The target was a YgiT-type zinc finger domain protein from Archaea.

Target sequence: MECYYCKGAMVRGKTTYTMNGRGYHLLIDEVPAWICQQCGEVYFEGEEVDIIQDLIKTIDSKLAKAQLAKPKPPT

Starting binder sequence: SYHATVAVPLPDPSPEQQAAVDALSREATALFNRRMDERMARGEPPSGKTVRLPTPGAPIEEFYETVRRFLND

Predicted complex (target, then binder):
């Protein structure tokens, strides 16, 4: 498999995935990924992406229901 | 054995708010591990399709759009 950006060789490895969600930061250690040996670009397979999406949707839902962003009692 | 961390930037978190954030991180870790374990137990072959996800600084809408196009094609 060749990197789409630079045509370098891709290797199967692990990466730390980070993103900024709606009102939070997500970090996932040791996510399996394809990593370009030449440019360092990281590519994820559909299975990882699907699971990451489900995780993000779950976090968004729980934050909307939790009192983290909307404290009920006044200070 | 994956580990997920959810950091919620609260301006003045109470101990209860901090505890809720910690619990969310544990739940996220448990969910991710469960889904990855289920995938491995199914033994599904790789799809052969890959995608580059948006950078961490990009808006979350870019992530959803990228994934939507990638998974729903």
């Amino acid at each position: 498999m060749e990197c789409y950006y630079c045509k370098g060789a891709m290797v199967r490895g692990k990466t730390t995935y980070t993103m900024n969600g709606r009102g939070y930061h997500l970090l996932i250690d040791e996510v399996p990924a394809w990593i370009c040996q030449q440019c360092g670009e990281v590519y994820f397979e559909g299975e990882e992406v699907d699971i990451i999406q489900d995780l993000i949707k779950t976090i968004d839902s729980k934050l909307a229901k939790a009192q983290l962003a909307k404290p009920k009692p006044p200070t | 054995s994956y580990h997920a961390t959810v950091a919620v930037p609260l301006p003045d978190p109470s101990p209860e708010q901090q505890a809720a954030v910690d619990a969310l991180s544990r739940e996220a870790t448990a969910l991710f591990n469960r889904r990855m374990d289920e995938r491995m137990a199914r033994g599904e072959p790789p799809s052969g399709k890959t995608v580059r996800l948006p950078t961490p600084g990009a808006p979350i809408e870019e992530f959803y759009e990228t994934v939507r196009r990638f998974l729903n094609d």

All structures described here, and every gain, loss or lack of change in binding, were computational estimates rather than measurements.

Round 1 changed the starting design, the initial template, at three loop sites: K to T at position 49, V to L at position 51 and L to V at position 53. K49 had grazed target F44, E45 and G46, V51 had formed a backbone hydrogen bond with F44, and L53 had packed against Y17, F44 and V49. Upon these mutations, the complex was predicted to form less readily, and the template was kept. T49 made no steady contact, L51 lost the backbone bond, and V53 only brushed the target. The loop's looser hold around target F44 probably mattered, although no single mutation could be blamed.

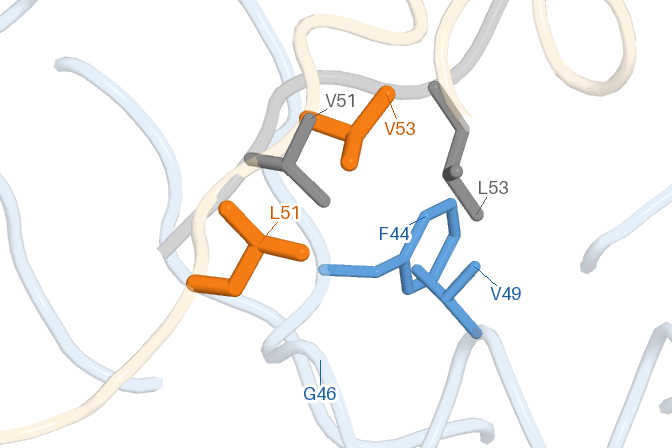
L to V at position 53 and V to L at position 51 near target F44, G46 and V49, with the old binder laid onto the new pose, old side chains in gray, new ones in orange and target residues in blue. Here and below, any dashes link polar atoms that lie close in one sampled model; the description keeps to bonds found in a majority of the models.

Round 2 tested A to R at position 7, a strand residue whose backbone was hydrogen-bonded to target H25. The mutation left predicted binding about as it was and was not adopted. R7 kept the same bond, which involved only main-chain atoms and so presumably tolerated the longer side chain.

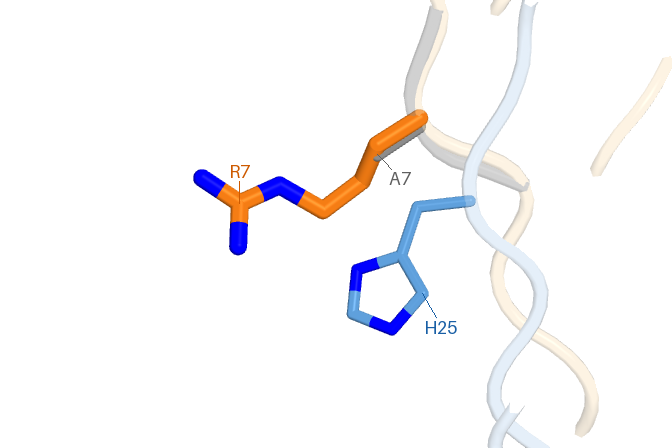
A to R at position 7, beside target H25.

Round 3 altered the first helix with A to N at position 20, L to Y at position 24 and E to L at position 27. A20 had lain at the edge of target L68, L24 had packed against I59, K62 and L63, and E27 had formed a salt bridge with K62. Judged against the template, the set conferred diminished predicted binding and was dropped. N20 stayed peripheral, and L27 touched K62 without pairing with its charge. Y24 hydrogen-bonded to the K62 backbone and reached L68 but left I59, suggesting that the larger ring fitted this nonpolar patch less well, though its effect was not isolated.

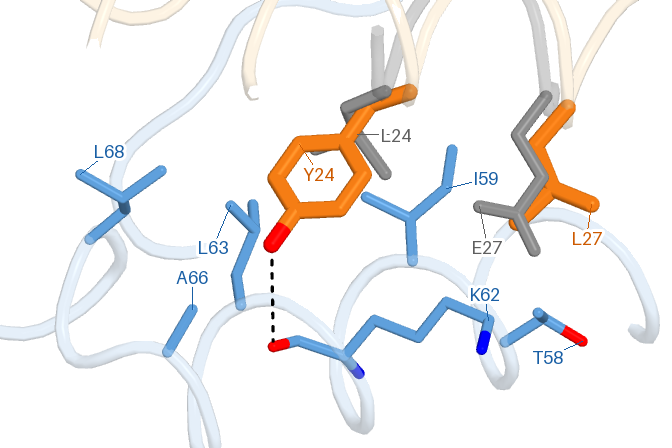
L to Y at position 24 and E to L at position 27, with target I59, K62, L63 and L68.

Round 4 introduced P to D at position 56, where the loop proline had rested on target T18 and made a backbone hydrogen bond to N20. The variant showed essentially unchanged predicted binding and was not kept. D56 only skimmed T18, and the binder's second helix lost some packing while T50 and V51 gained contacts with target Y43 and V49. These shifts may have offset one another.

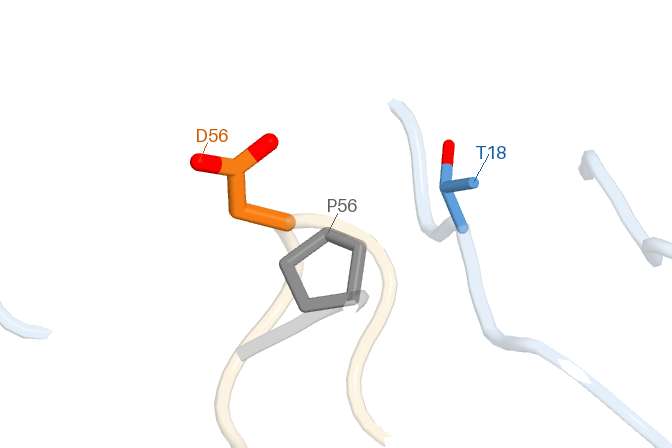
P to D at position 56 near target T18, with the old binder laid onto the new pose.

Round 5 combined Y to L at position 2, Q to N at position 17 and F to N at position 32. Y2 had packed against target E30 and P32, Q17 had grazed Q67 and L68, and F32, in the first helix, had sat among I28, V31, I51 and I52. With these mutations in place, the binder was predicted to underperform the template, which was retained. L2 moved to I28, N17 had no steady partner, and N32 touched only I51 and L55. Placing a small polar amide in a hydrophobic cluster was the most plausible cost, but the round did not separate the three changes.

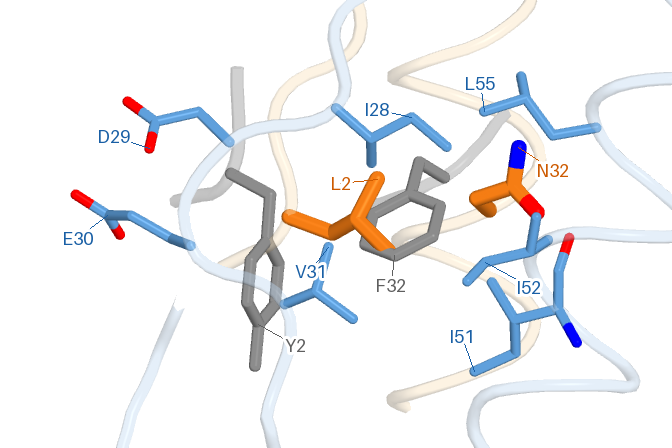
F to N at position 32 and Y to L at position 2, with target I28, E30, V31, I51, I52 and L55.

Round 6 made R to D at position 35, E to K at position 44 and F to M at position 63. R35 had formed a salt bridge with target D54, E44 had lain near the like-charged E47, and F63, in the second helix, had packed against M19, I52, Q53 and I56. The mutations likely made the binder looser than the template, according to the prediction, and were discarded. D35 lost the salt bridge, K44 found no partner, and M63 no longer reached M19 or I52. Either an acid facing an acidic surface or the loss of aromatic packing could have accounted for the decline.

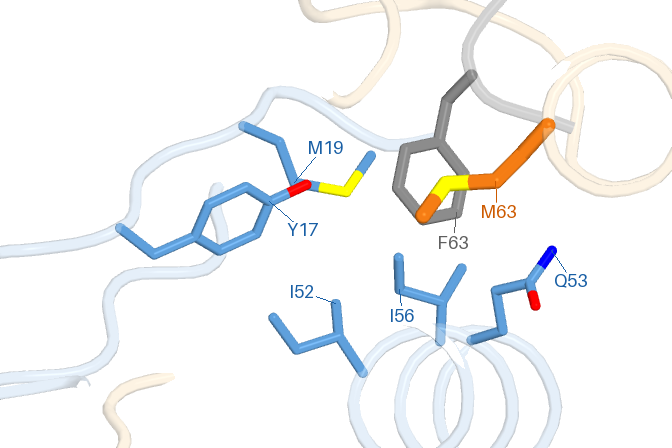
F to M at position 63, with target M19, I52, Q53 and I56.

Round 7 tested P to D at position 11, a loop site with no steady target contact. Upon this mutation, the modelled complex formed about as readily as before, and the template stayed the same. D11 also made no lasting contact, consistent with the neutral result.

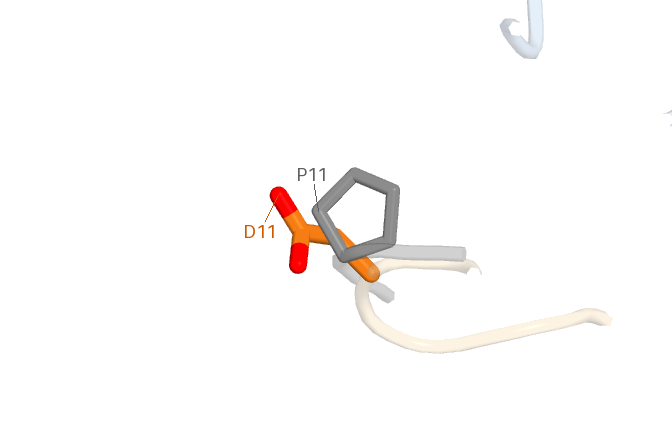
P to D at position 11, with no target residue close enough to be drawn.

Round 8 combined P to R at position 9, P to D at position 11 and A to E at position 20. P9, in the strand, had brushed target G23, Y24 and H25, P11 had been out of steady contact, and A20 had grazed L68. Together the mutations strengthened predicted binding, and this design became the template. R9 formed a backbone hydrogen bond with H25, D11 bonded to H25 and the G23 backbone, and E20 remained marginal. The strand pairing shifted by two residues, so that binder T5 now paired with target D29 instead of L27. Proline lacks a backbone NH, and removing it probably allowed the pairing to extend. Round 7 had shown that D11 alone was insufficient, but the individual contributions remained unresolved.

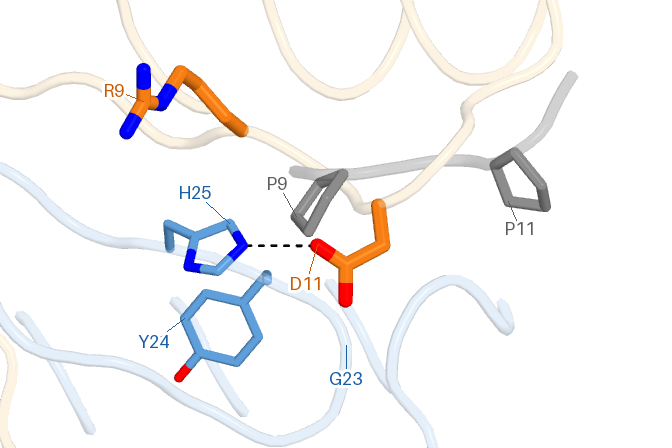
P to R at position 9 and P to D at position 11 near target G23, Y24 and H25, with the old binder laid onto the new pose.

Round 9 introduced R to Q at position 9, L to M at position 10 and L to A at position 53. R9 had paired with the backbone of target H25, L10 had packed against L68, and L53 against Y17 and F44. Judged against the new template, the set conferred no clear change in predicted binding and was not adopted. Q9 kept the backbone bond, suggesting that arginine itself was not required, and M10 packed against L63. A53 left Y17 but gained a backbone bond with V42, while binder P54 packed against Y17 and F44, perhaps compensating for the smaller side chain.

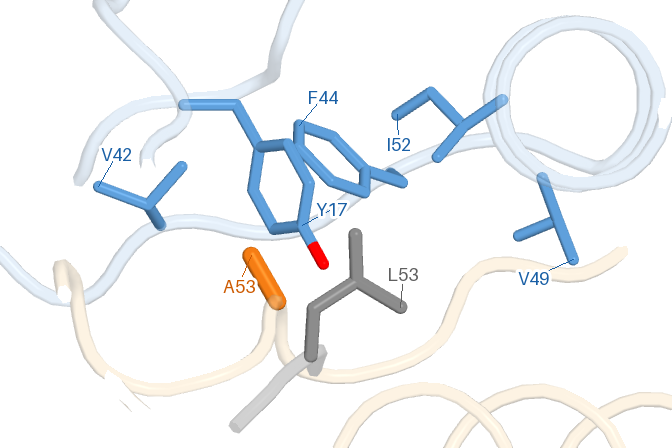
L to A at position 53, with target Y17, V42 and F44.

Round 10 made L to F at position 10, E to Q at position 27 and L to N at position 53. The original residues had contacted target L68, K62, and Y17 and F44, respectively. The variant showed poorer predicted binding and was set aside. F10 added contacts with Y24 and L63, and Q27 replaced the salt bridge with a hydrogen bond. N53 bonded to the V42 backbone, as A53 had, but its loop lost contacts with Y17 and F44. A polar side chain may have suited this aromatic patch poorly, although the other mutations could have contributed.

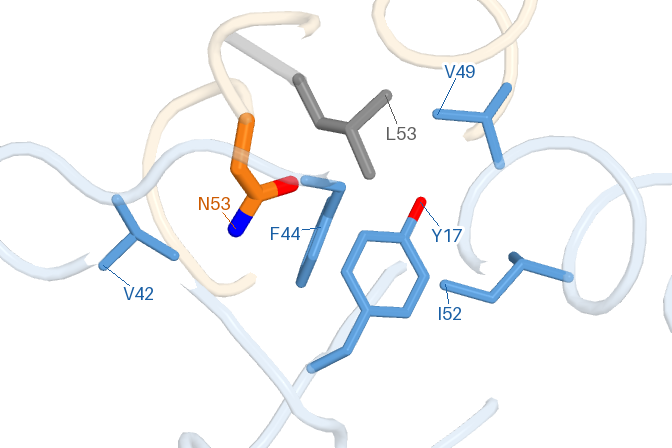
L to N at position 53, with target Y17, V42 and F44.

Round 11 combined E to L at position 27, P to T at position 46 and F to I at position 70. E27 had paired with target K62, P46 had skimmed E45, and F70 had rested on G46. With these mutations in place, the binder was predicted to roughly match the template, which was kept. L27 still packed against K62, whereas T46 and I70 made no steady contact. The K62 salt bridge therefore appeared dispensable, though a new backbone bond between binder K49 and target G46 may have masked a cost.

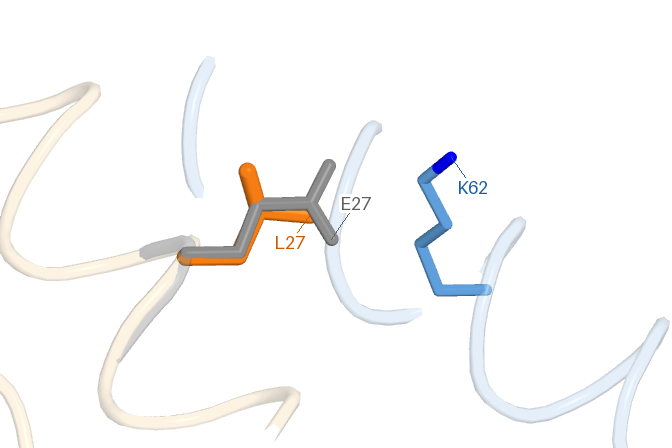
E to L at position 27, beside target K62.

Round 12 tested F to L at position 70, near the end of the second helix, where the ring had lain against target G46. This likely made the binder neither tighter nor looser in the prediction, and it was not carried forward. L70 only grazed V49. Together with round 11, this suggested that the aromatic contact added little.

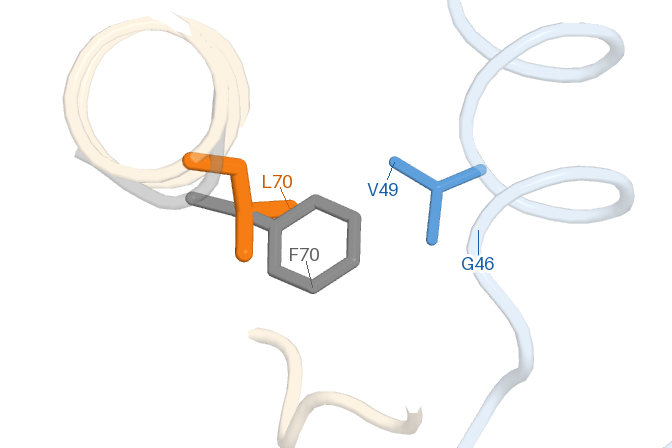
F to L at position 70, with target G46 and V49.

Round 13 introduced V to Q at position 67, a second-helix residue that had packed against target V49. Upon this mutation, the complex was computed to form less readily, so valine was retained. Q67 lay against Q53 instead, and binder I60 and P56 lost packing with target Y24 and Y17. The longer polar side chain probably disturbed how the helix sat on this nonpolar surface.

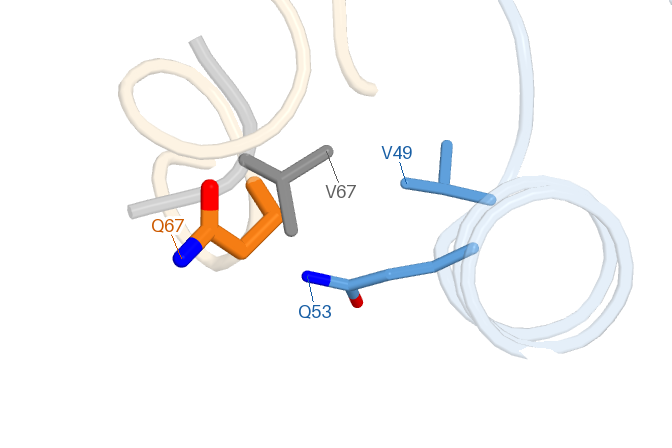
V to Q at position 67, with target V49 and Q53.

Round 14 tested L to R at position 71, at the end of the same helix, where leucine had only brushed target Q53. The mutation strengthened predicted binding and was incorporated into the template. R71 formed a salt bridge with D50 and a hydrogen bond with Q53. A long, positively charged side chain appeared to suit this polar rim, which leucine could not engage in either way.

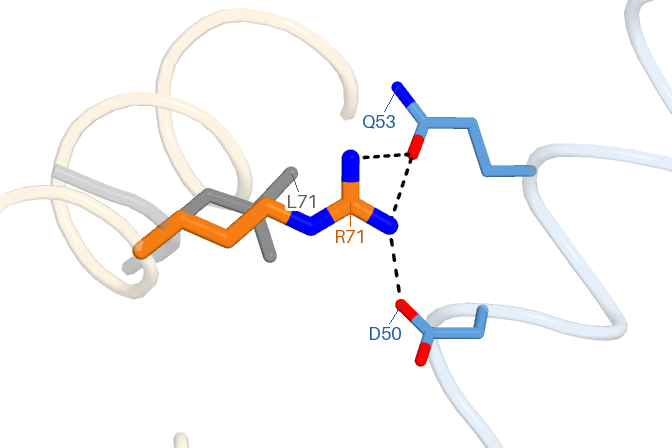
L to R at position 71, with target D50 and Q53.

Round 15 made T to Y at position 5, A to V at position 7 and R to N at position 42. T5 and A7 had paired with the backbones of target D29 and L27, and R42, in the first helix, had formed a salt bridge with E47. Judged against the template, the set conferred diminished predicted binding and was dropped. Both backbone pairings survived, but Y5 lost an additional hydrogen bond to D29, N42 made no steady contact, and binder Y2 left target K14 and E30. The lost charge pair and the looser N terminus were both plausible causes.

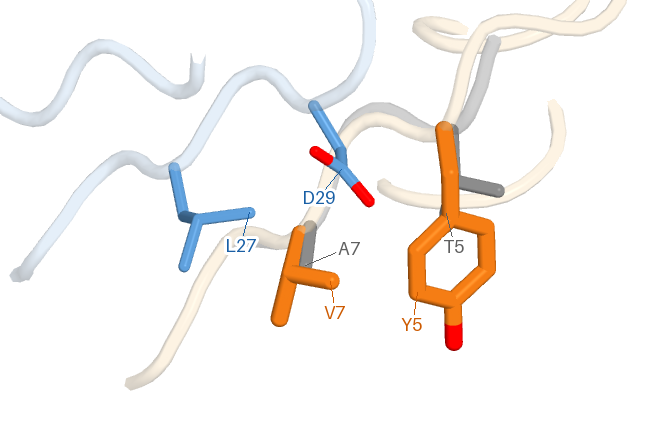
T to Y at position 5 and A to V at position 7, with target L27 and D29.

Round 16 introduced L to Q at position 10, a strand residue that in this template lightly touched target G23, Y24 and L63. The variant showed poorer predicted binding and was not kept. Q10 grazed the same residues, so its own contacts did not explain the result. Binder Y2 again lost K14 and E30, hinting at an indirect effect along the strand.

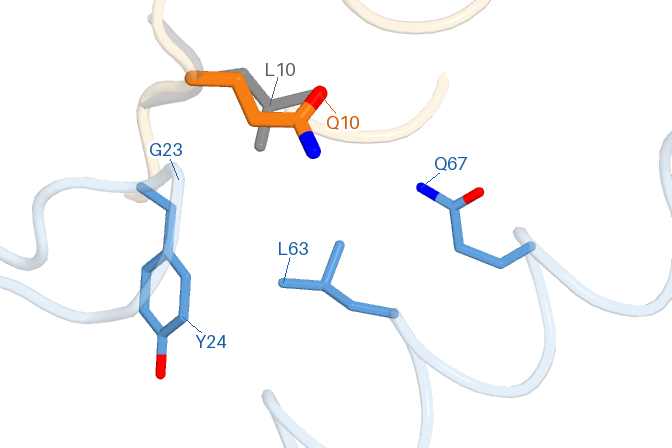
L to Q at position 10, with target G23, Y24 and L63.

The best design was the template from round 14, which carried P to R at position 9, P to D at position 11, A to E at position 20 and L to R at position 71. It was predicted to bind far better than the starting design, and its interface was modelled with confidence.

Final binder sequence: SYHATVAVRLDDPSPEQQAEVDALSREATALFNRRMDERMARGEPPSGKTVRLPTPGAPIEEFYETVRRFRND

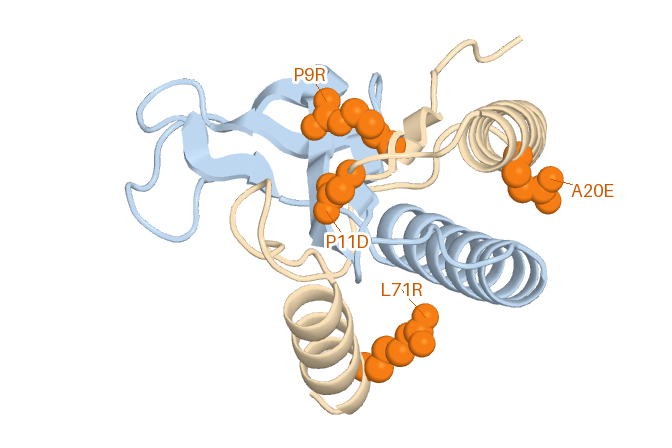
The whole final complex, with the target in pale blue, the binder in pale orange and the side chains that differ from the start as orange spheres.

Overall, the predictions favored a binder strand paired through positions 5, 7, 9 and 11 with target D29, L27, H25 and G23, without the prolines at 9 and 11 and with a nonpolar residue at 10. They also favored hydrophobic side chains against the target's nonpolar surface: binder L24 on I59 and L63, F32 on I28, V31, I51 and L55, F63 on M19, I52 and I56, and V67 on V49. The binder loop held target F44 and Y17 through V51 and L53, although alanine at 53 was tolerated in one combination. At the acidic rim, the preferred design placed arginines at 35, 39, 42 and 71 against target D54, E45, E47, E48 and D50. Only the effects at positions 10, 67 and 71 among these preferences were isolated by single mutations, whereas binder positions 27, 56 and 70 appeared more permissive. The changes to avoid, on the predicted evidence, were polar residues at 10 and 67 and, less certainly, polar residues at 32 and 53, loss of the ring at 63, and removal of the positive charges at 35 and 42.